Student: What surface does this minibinder cover? Its target is a bacterial four helix bundle protein.

Target sequence: MKLEELKVYQISMDLADEVHDLVTQWDHFYKYSTAQQLLDAADSISANISEGFGRFHFKDHKNFLYFSRGSLFETKTWLTKAYRRNLITEEKFNELIEKYNSLGIKLNNYINSIGPKNS

Starting binder, 66 residues: SLQEEIRELRDFLARAKKPAARFERIWRLMKAHGILTEFFNEQWEDILATLAYKRRRLRELERRAA

Computed backbone of the complex, before any changes:
């Protein structure tokens, strides 16, 4: 299986693109603060999935997926901050949170699948 | 080989540095706000154990190669 075929990778990449498109509309002040933190966290989700995918040892692979899960939580935190700072609508906030929660479930399932195939 | 294992350990530790620091910041935030789950904490403990092991192993191998 190629990395580009992995669902959690695909979804994390697509969501980071949605976040990118969202934050590029924000006032310059927020681009060097809230936007930068949010996008960096969102990009880190897929970056860590990619880093783990190339690892031979199951424990090393899982550790990078744990890092990805941490970045996912941070992304939701920064989305919440952006919403509280009136940078996104309630509708958009709820939409993105639901998508990241769904990704979180898929990521957890993927983490649990890592190991000897017979386990 | 010794040199291959050293390279693998160095690469892992270098690549894990930023994401581990990021994970720790979130862990501290969750703990401070009383929302740290056992599941998330167990992952942090696993990360710490892996980093500690790899750091000790790397130092040992570097001494052998010196």
């Amino acid at each position: 299986m190629k990395l580009e075929e992995l669902k959690v990778y695909q979804i994390s990449m697509d969501l980071a693109d949605e976040v990118h498109d969202l934050v590029t509309q924000w006032d310059h002040f927020y681009k060097y603060s809230t936007a930068q933190q949010l996008l960096d966290a969102a990009d880190s989700i897929s970056a860590n999935i990619s880093e783990g995918f190339g690892r031979f040892h199951f424990k090393d692979h899982k550790n990078f997926l744990y890092f990805s899960r941490g970045s996912l939580f941070e992304t939701k935190t920064w989305l919440t901050k952006a919403y509280r700072r009136n940078l996104i609508t309630e509708e958009k906030f709820n939409e993105l949170i639901e998508k990241y929660n769904s990704l979180g479930i898929k990521l957890n399932n993927y983490i649990n699948s890592i190991g000897p195939k017979n386990s | 080989s010794l040199q291959e294992e050293i390279r693998e350990l160095r690469d892992f530790l270098a690549r894990a540095k930023k994401p581990a620091a990021r994970f720790e910041r979130i862990w501290r935030l969750m703990k401070a706000h009383g929302i740290l789950t056992e599941f998330f904490n167990e992952q942090w403990e696993d990360i710490l154990a892996t980093l500690a092991y790899k750091r000790r192993r790397l130092r040992e191998l570097e001494r052998r190669a010196a």

Tutor: It covers a mostly helical face with an aromatic middle: the target's F64, Y66, F67 and F73, along with the small G70. Around them lie charged target residues, including D40, E51, R55, D60, R69 and E74. Two binder helices rest against this face. The structures and outcomes are all computed, not measured, with each effect coming from a comparison of predicted interfaces. Each variant is made from the best design so far, the parent, and judged against it.

Student: What does F12H do in the binder's first helix?

Tutor: Predicted affinity is higher, so this becomes the parent. Histidine lies against the target's D60 and F64 just as phenylalanine does, while binder F40 loses contact with target G70. A more polar ring may better suit a spot shared by an acid and an aromatic.

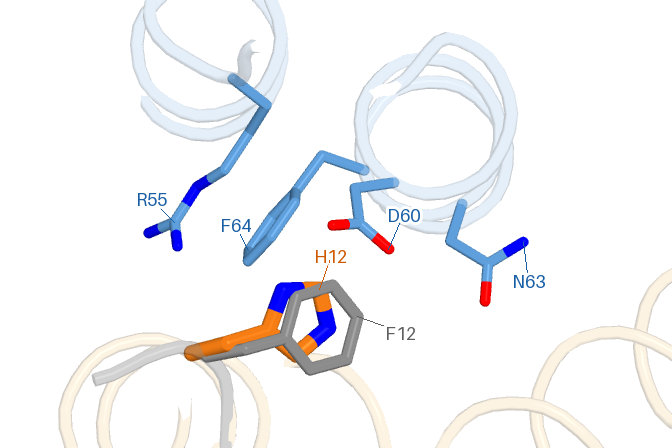
F12H beside target R55, D60, N63 and F64, with the old side chain gray, the new one orange and target residues blue. Each close-up shows one of several predicted models, with close polar atoms joined by dashes; the text counts only contacts that most of the models share.

Student: And I47R, in the second helix?

Tutor: Predicted affinity is far lower. Isoleucine rests on the target's Y66 and F67, whereas with arginine the binder cannot be placed reliably. Burying a long, charged side chain against those rings is probably costly.

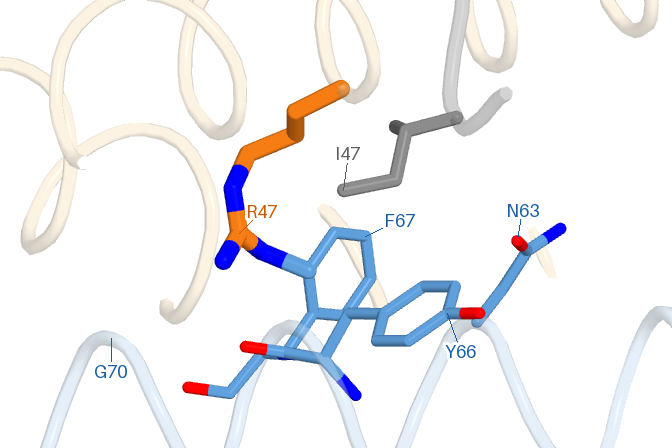
I47R with target N63, Y66, F67 and G70.

Student: What about R22P together with D46E?

Tutor: The pair gives much lower predicted affinity. Binder R22 forms salt bridges with target D40 and E74 and a hydrogen bond with S44; proline only grazes E74. At binder position 46, glutamate keeps aspartate's contacts with target Y66 but loses the parent's salt bridge to K59. Binder F23 also leaves target F67. I suspect the proline, which can distort a helix too, but the two mutations are not separated.

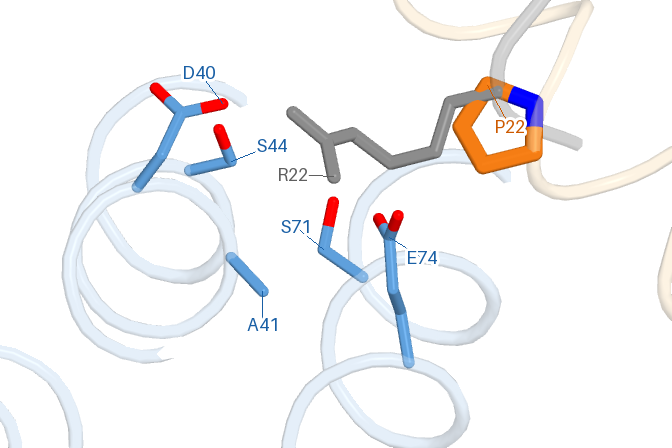
R22P among target D40, A41, S44, S71 and E74.

Student: How does D46S fare alone?

Tutor: Predicted affinity is about the same, and the parent stays. Serine trades the contacts with target K59 and Y66 for a hydrogen bond to N63, against which binder T50 no longer rests. The salt bridge appears replaceable.

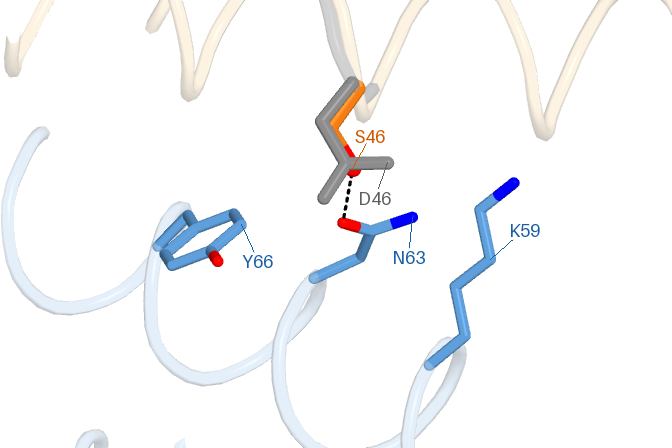
D46S near target K59, N63 and Y66.

Student: Suppose A20I is combined with D46W.

Tutor: Then predicted affinity is far lower. Isoleucine touches target F67, as alanine does. Tryptophan spreads over target K59, K62, N63 and Y66 without aspartate's polar bonds, and binder T50 loses its hold on N63. Either added bulk could be responsible; touching more residues does not guarantee a better fit.

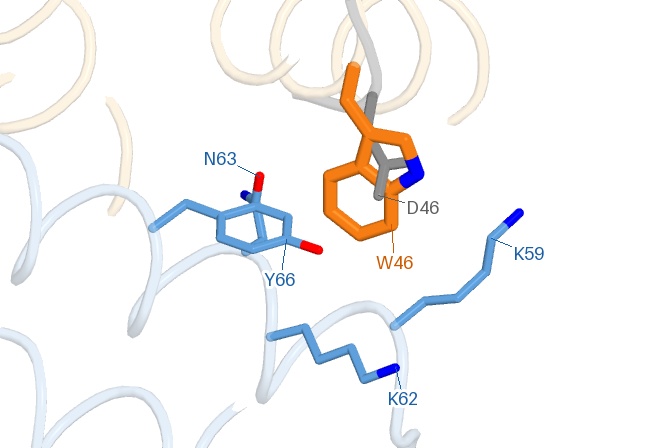
D46W with target K59, K62, N63 and Y66.

Student: What happens with F23W?

Tutor: It lowers predicted affinity. Tryptophan keeps phenylalanine's contacts with target Y66, F67 and G70 and adds a hydrogen bond to the Y66 backbone. The contacts don't explain the loss, though the double ring may fit less comfortably.

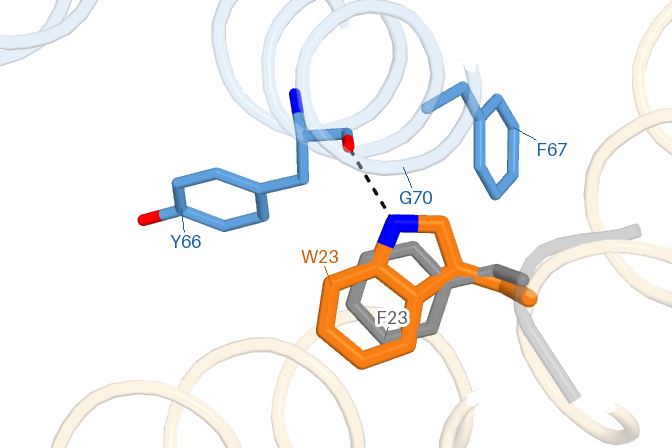
F23W against target Y66, F67 and G70.

Student: And H12D?

Tutor: Predicted affinity is much lower. Aspartate gains a salt bridge to target R55, but gives up the ring's contacts with D60 and F64 and puts a negative charge near D60. Binder D11 loses its own bridge to R55, and binder R15 comes off target F64. Repulsion and lost packing probably outweigh the new pairing.

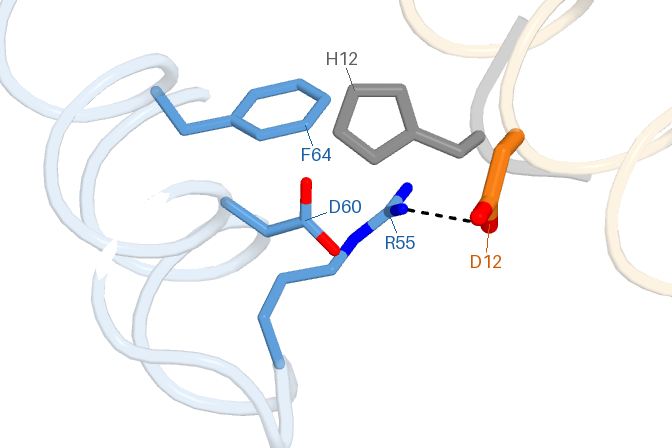
H12D near target R55, D60 and F64.

Student: The binder has a proline inside its first helix. What does P19I do?

Tutor: It sends predicted affinity far lower. Proline sits against target F67, and the isoleucine variant has no dependable bound arrangement. Proline usually strains a helix, but here its compact ring or its effect on the backbone may suit the surface.

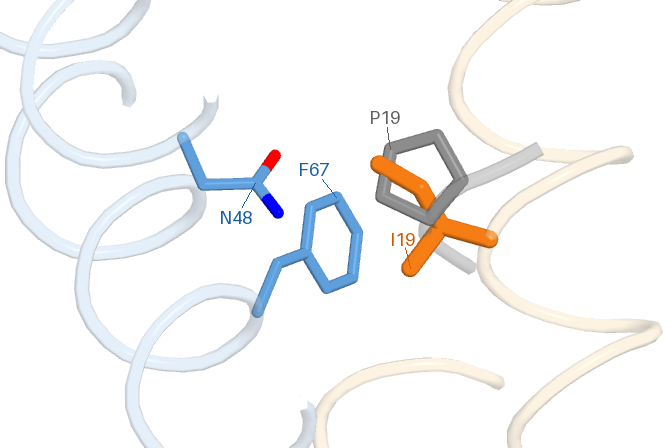
P19I with target N48 and F67.

Student: How about I47M?

Tutor: Predicted affinity is much lower. Methionine keeps isoleucine's contact with target F67 but loses Y66. Taken with the arginine variant, this suggests the position needs a particular shape as well as a nonpolar side chain.

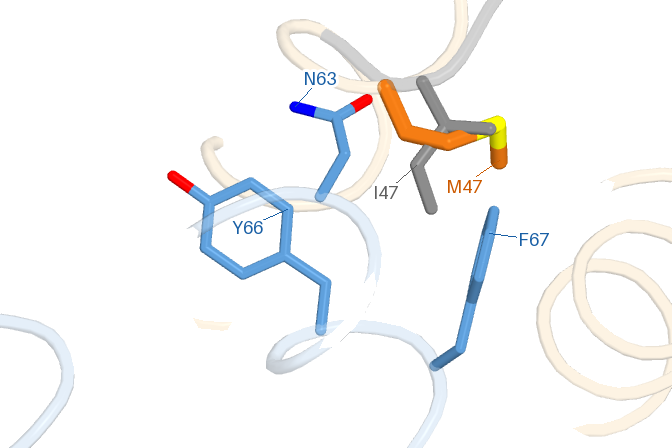
I47M beside target N63, Y66 and F67.

Student: And P19F?

Tutor: Again, predicted affinity is far lower. Proline's contact with target F67 gives way to a complex too uncertain to interpret. Both larger hydrophobic replacements fare badly, which fits either limited room or a need for proline's backbone geometry.

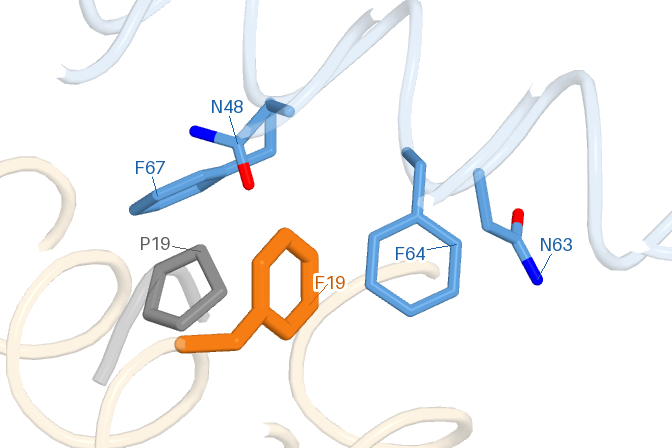
P19F with target N48, N63, F64 and F67.

Student: What does I26V do, further along the first helix?

Tutor: This variant has higher predicted affinity, and V26 joins H12 in the parent. Isoleucine touches target F73 and E74, while valine, one carbon smaller, keeps F73 and lets go of E74. It may help to draw nonpolar bulk away from an acid that pairs with binder R22.

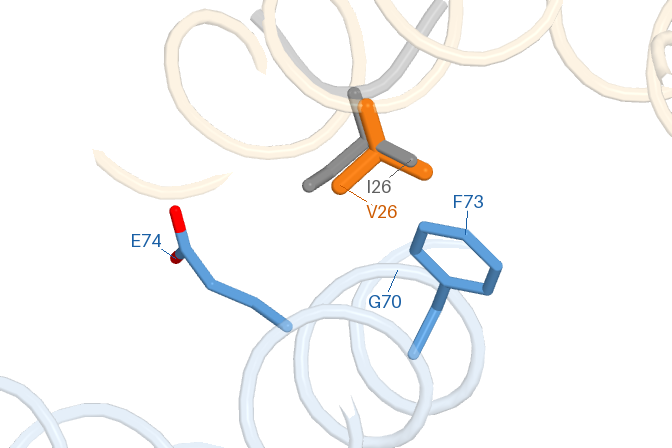
I26V near target G70, F73 and E74.

Student: What about L29F with F39Q?

Tutor: Predicted affinity is higher, and both mutations pass into the parent. In the first helix, leucine hardly reaches target F73, whereas phenylalanine settles against it. In the second, a phenylalanine leaning on target R69 becomes a glutamine that hydrogen bonds to it. Both pairings make chemical sense, ring with ring and amide with arginine, but neither can take the credit alone.

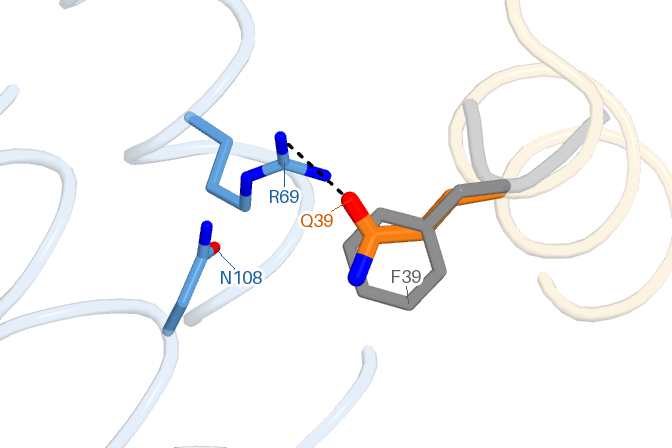
F39Q with target R69 and N108.

Student: How does F23H compare with that parent?

Tutor: Predicted affinity hardly moves, so phenylalanine stays. Histidine keeps target F67 and exchanges the packing against Y66 and G70 for a hydrogen bond to the Y66 backbone. Binder D46 loses its hydrogen bond to target Y66, while binder F40 reaches target G70. These shifts may roughly cancel.

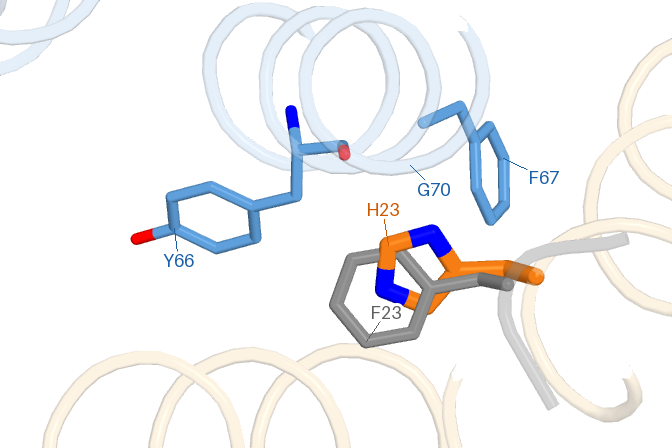
F23H against target Y66, F67 and G70.

Student: And H12F together with F23Y?

Tutor: Predicted affinity is essentially unchanged, and neither is kept. Phenylalanine retains histidine's contacts with target D60 and F64 and adds N63. Tyrosine covers target Y66, F67 and G70, as binder F23 does. Since histidine is favored in the earlier comparison, tyrosine may offset its removal, or it may matter less in this parent.

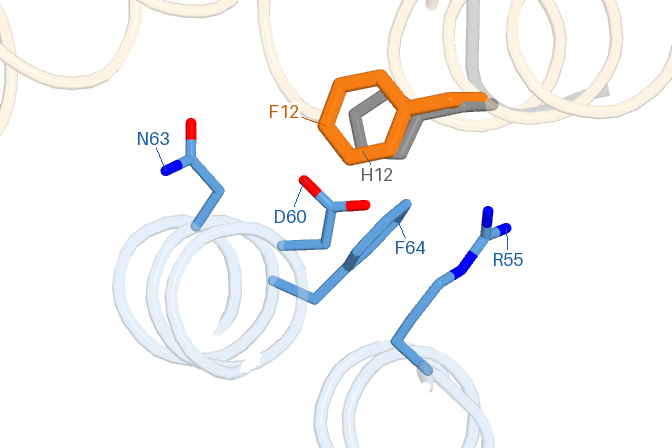
H12F beside target R55, D60, N63 and F64.

Student: What follows from A16N?

Tutor: Lower predicted affinity. Asparagine touches target F67 like alanine, but its neighbors suffer: binder H12 and R15 both lose target F64, and binder D11 loses its salt bridge to target R55. The larger, polar side chain may nudge this stretch of helix away.

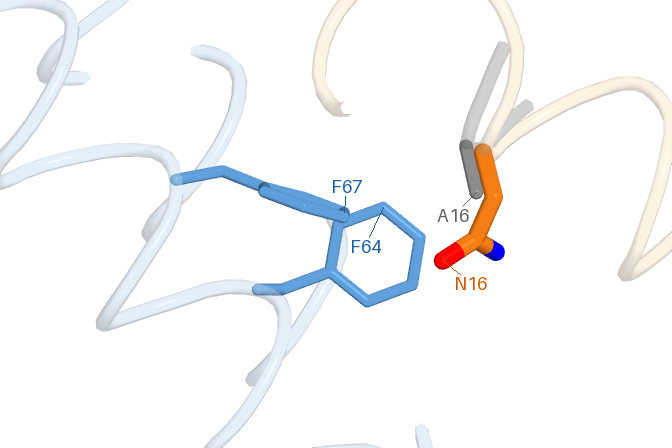
A16N with target F64 and F67.

Student: What about R15V and D46P together?

Tutor: Predicted affinity is lower for the pair. Valine still touches target E51 and F64 but cannot form arginine's salt bridge to E51. Proline replaces aspartate's bonds to target K59 and Y66 with a backbone hydrogen bond to N63, and the bridge from binder D11 to target R55 goes too. Lost charge pairs or a strained second helix could each contribute.

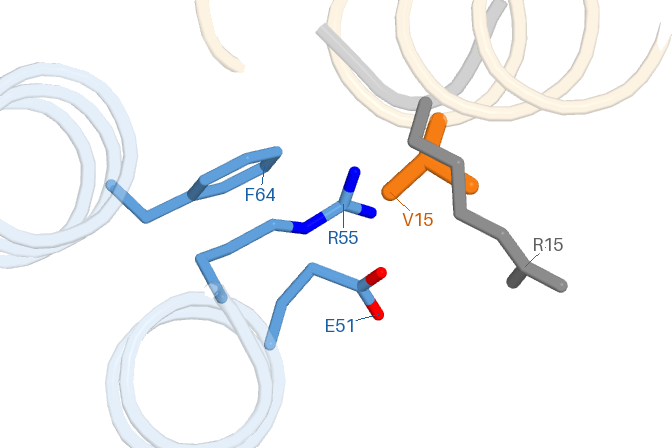
R15V near target E51, R55 and F64.

Student: E42R reverses a charge on the second helix. What is the effect?

Tutor: Predicted affinity stays about level, and the parent is retained. Neither side chain makes a lasting contact with the target, which is probably why the charge matters little.

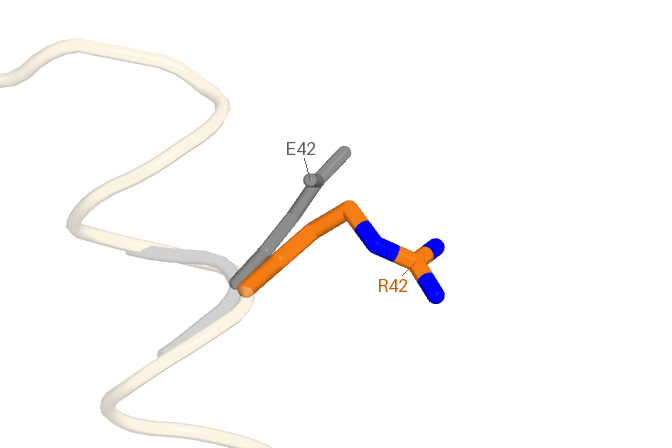
E42R, with no target residue close enough to be drawn.

Student: And A20L?

Tutor: There is little change in predicted affinity, so alanine remains. Both side chains touch target F67, and there seems to be room for the larger one. That casts some suspicion on tryptophan in the A20I and D46W pair, but the parent differs, and isoleucine branches closer to the backbone than leucine.

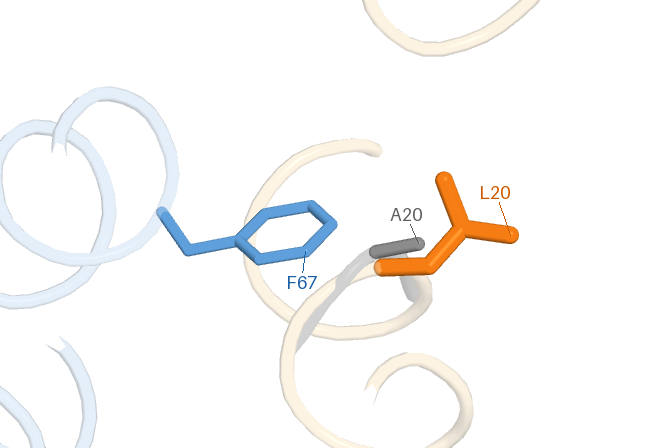
A20L beside target F67.

Student: Which design is best overall?

Tutor: The one carrying F12H, I26V, L29F and F39Q. Its predicted affinity is far higher than the starting design's, and its interface is modelled with confidence.

Its sequence: SLQEEIRELRDHLARAKKPAARFERVWRFMKAHGILTEQFNEQWEDILATLAYKRRRLRELERRAA

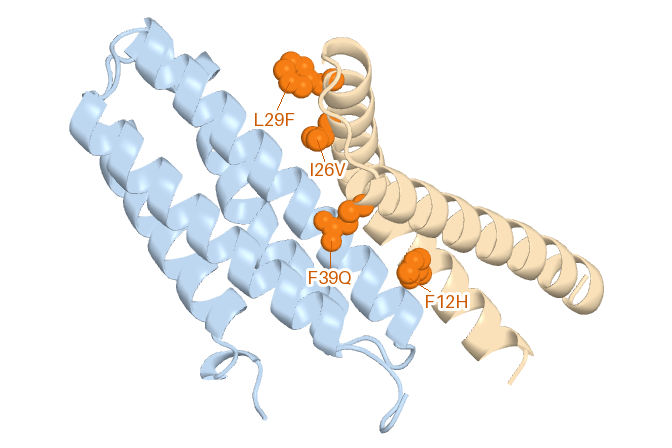
The whole final complex, with the target pale blue, the binder pale orange and side chains that differ from the start as orange spheres.

Student: So what does this target want from a binder?

Tutor: The predictions favor a close fit around the target's Y66 and F67, supplied by binder A16, P19, A20, F23 and I47. They prefer alanine at 16, proline at 19 and isoleucine at 47. Position 20 also accepts leucine, and 23 does better with a single ring than with tryptophan. Over target F73, the best design places V26, F29 and M30.

Around that center, they favor matched polar partners. Binder R22 bridges target D40 and E74, and binder R25 also pairs with E74. Binder D11, R15 and K54 meet target R55, E51 and D60, respectively, while binder Q39 and Q43 hydrogen bond to target R69, though none of these positions is varied alone. Binder position 12 suits a ring such as histidine, and 46 takes aspartate or serine.

On the binder, the predictions argue against an acid at 12, asparagine at 16, larger hydrophobic residues at 19, and arginine or methionine at 47. Less certainly, since the evidence comes from paired mutations, they also disfavor giving up the arginines at 15 and 22, or putting tryptophan or proline at 46.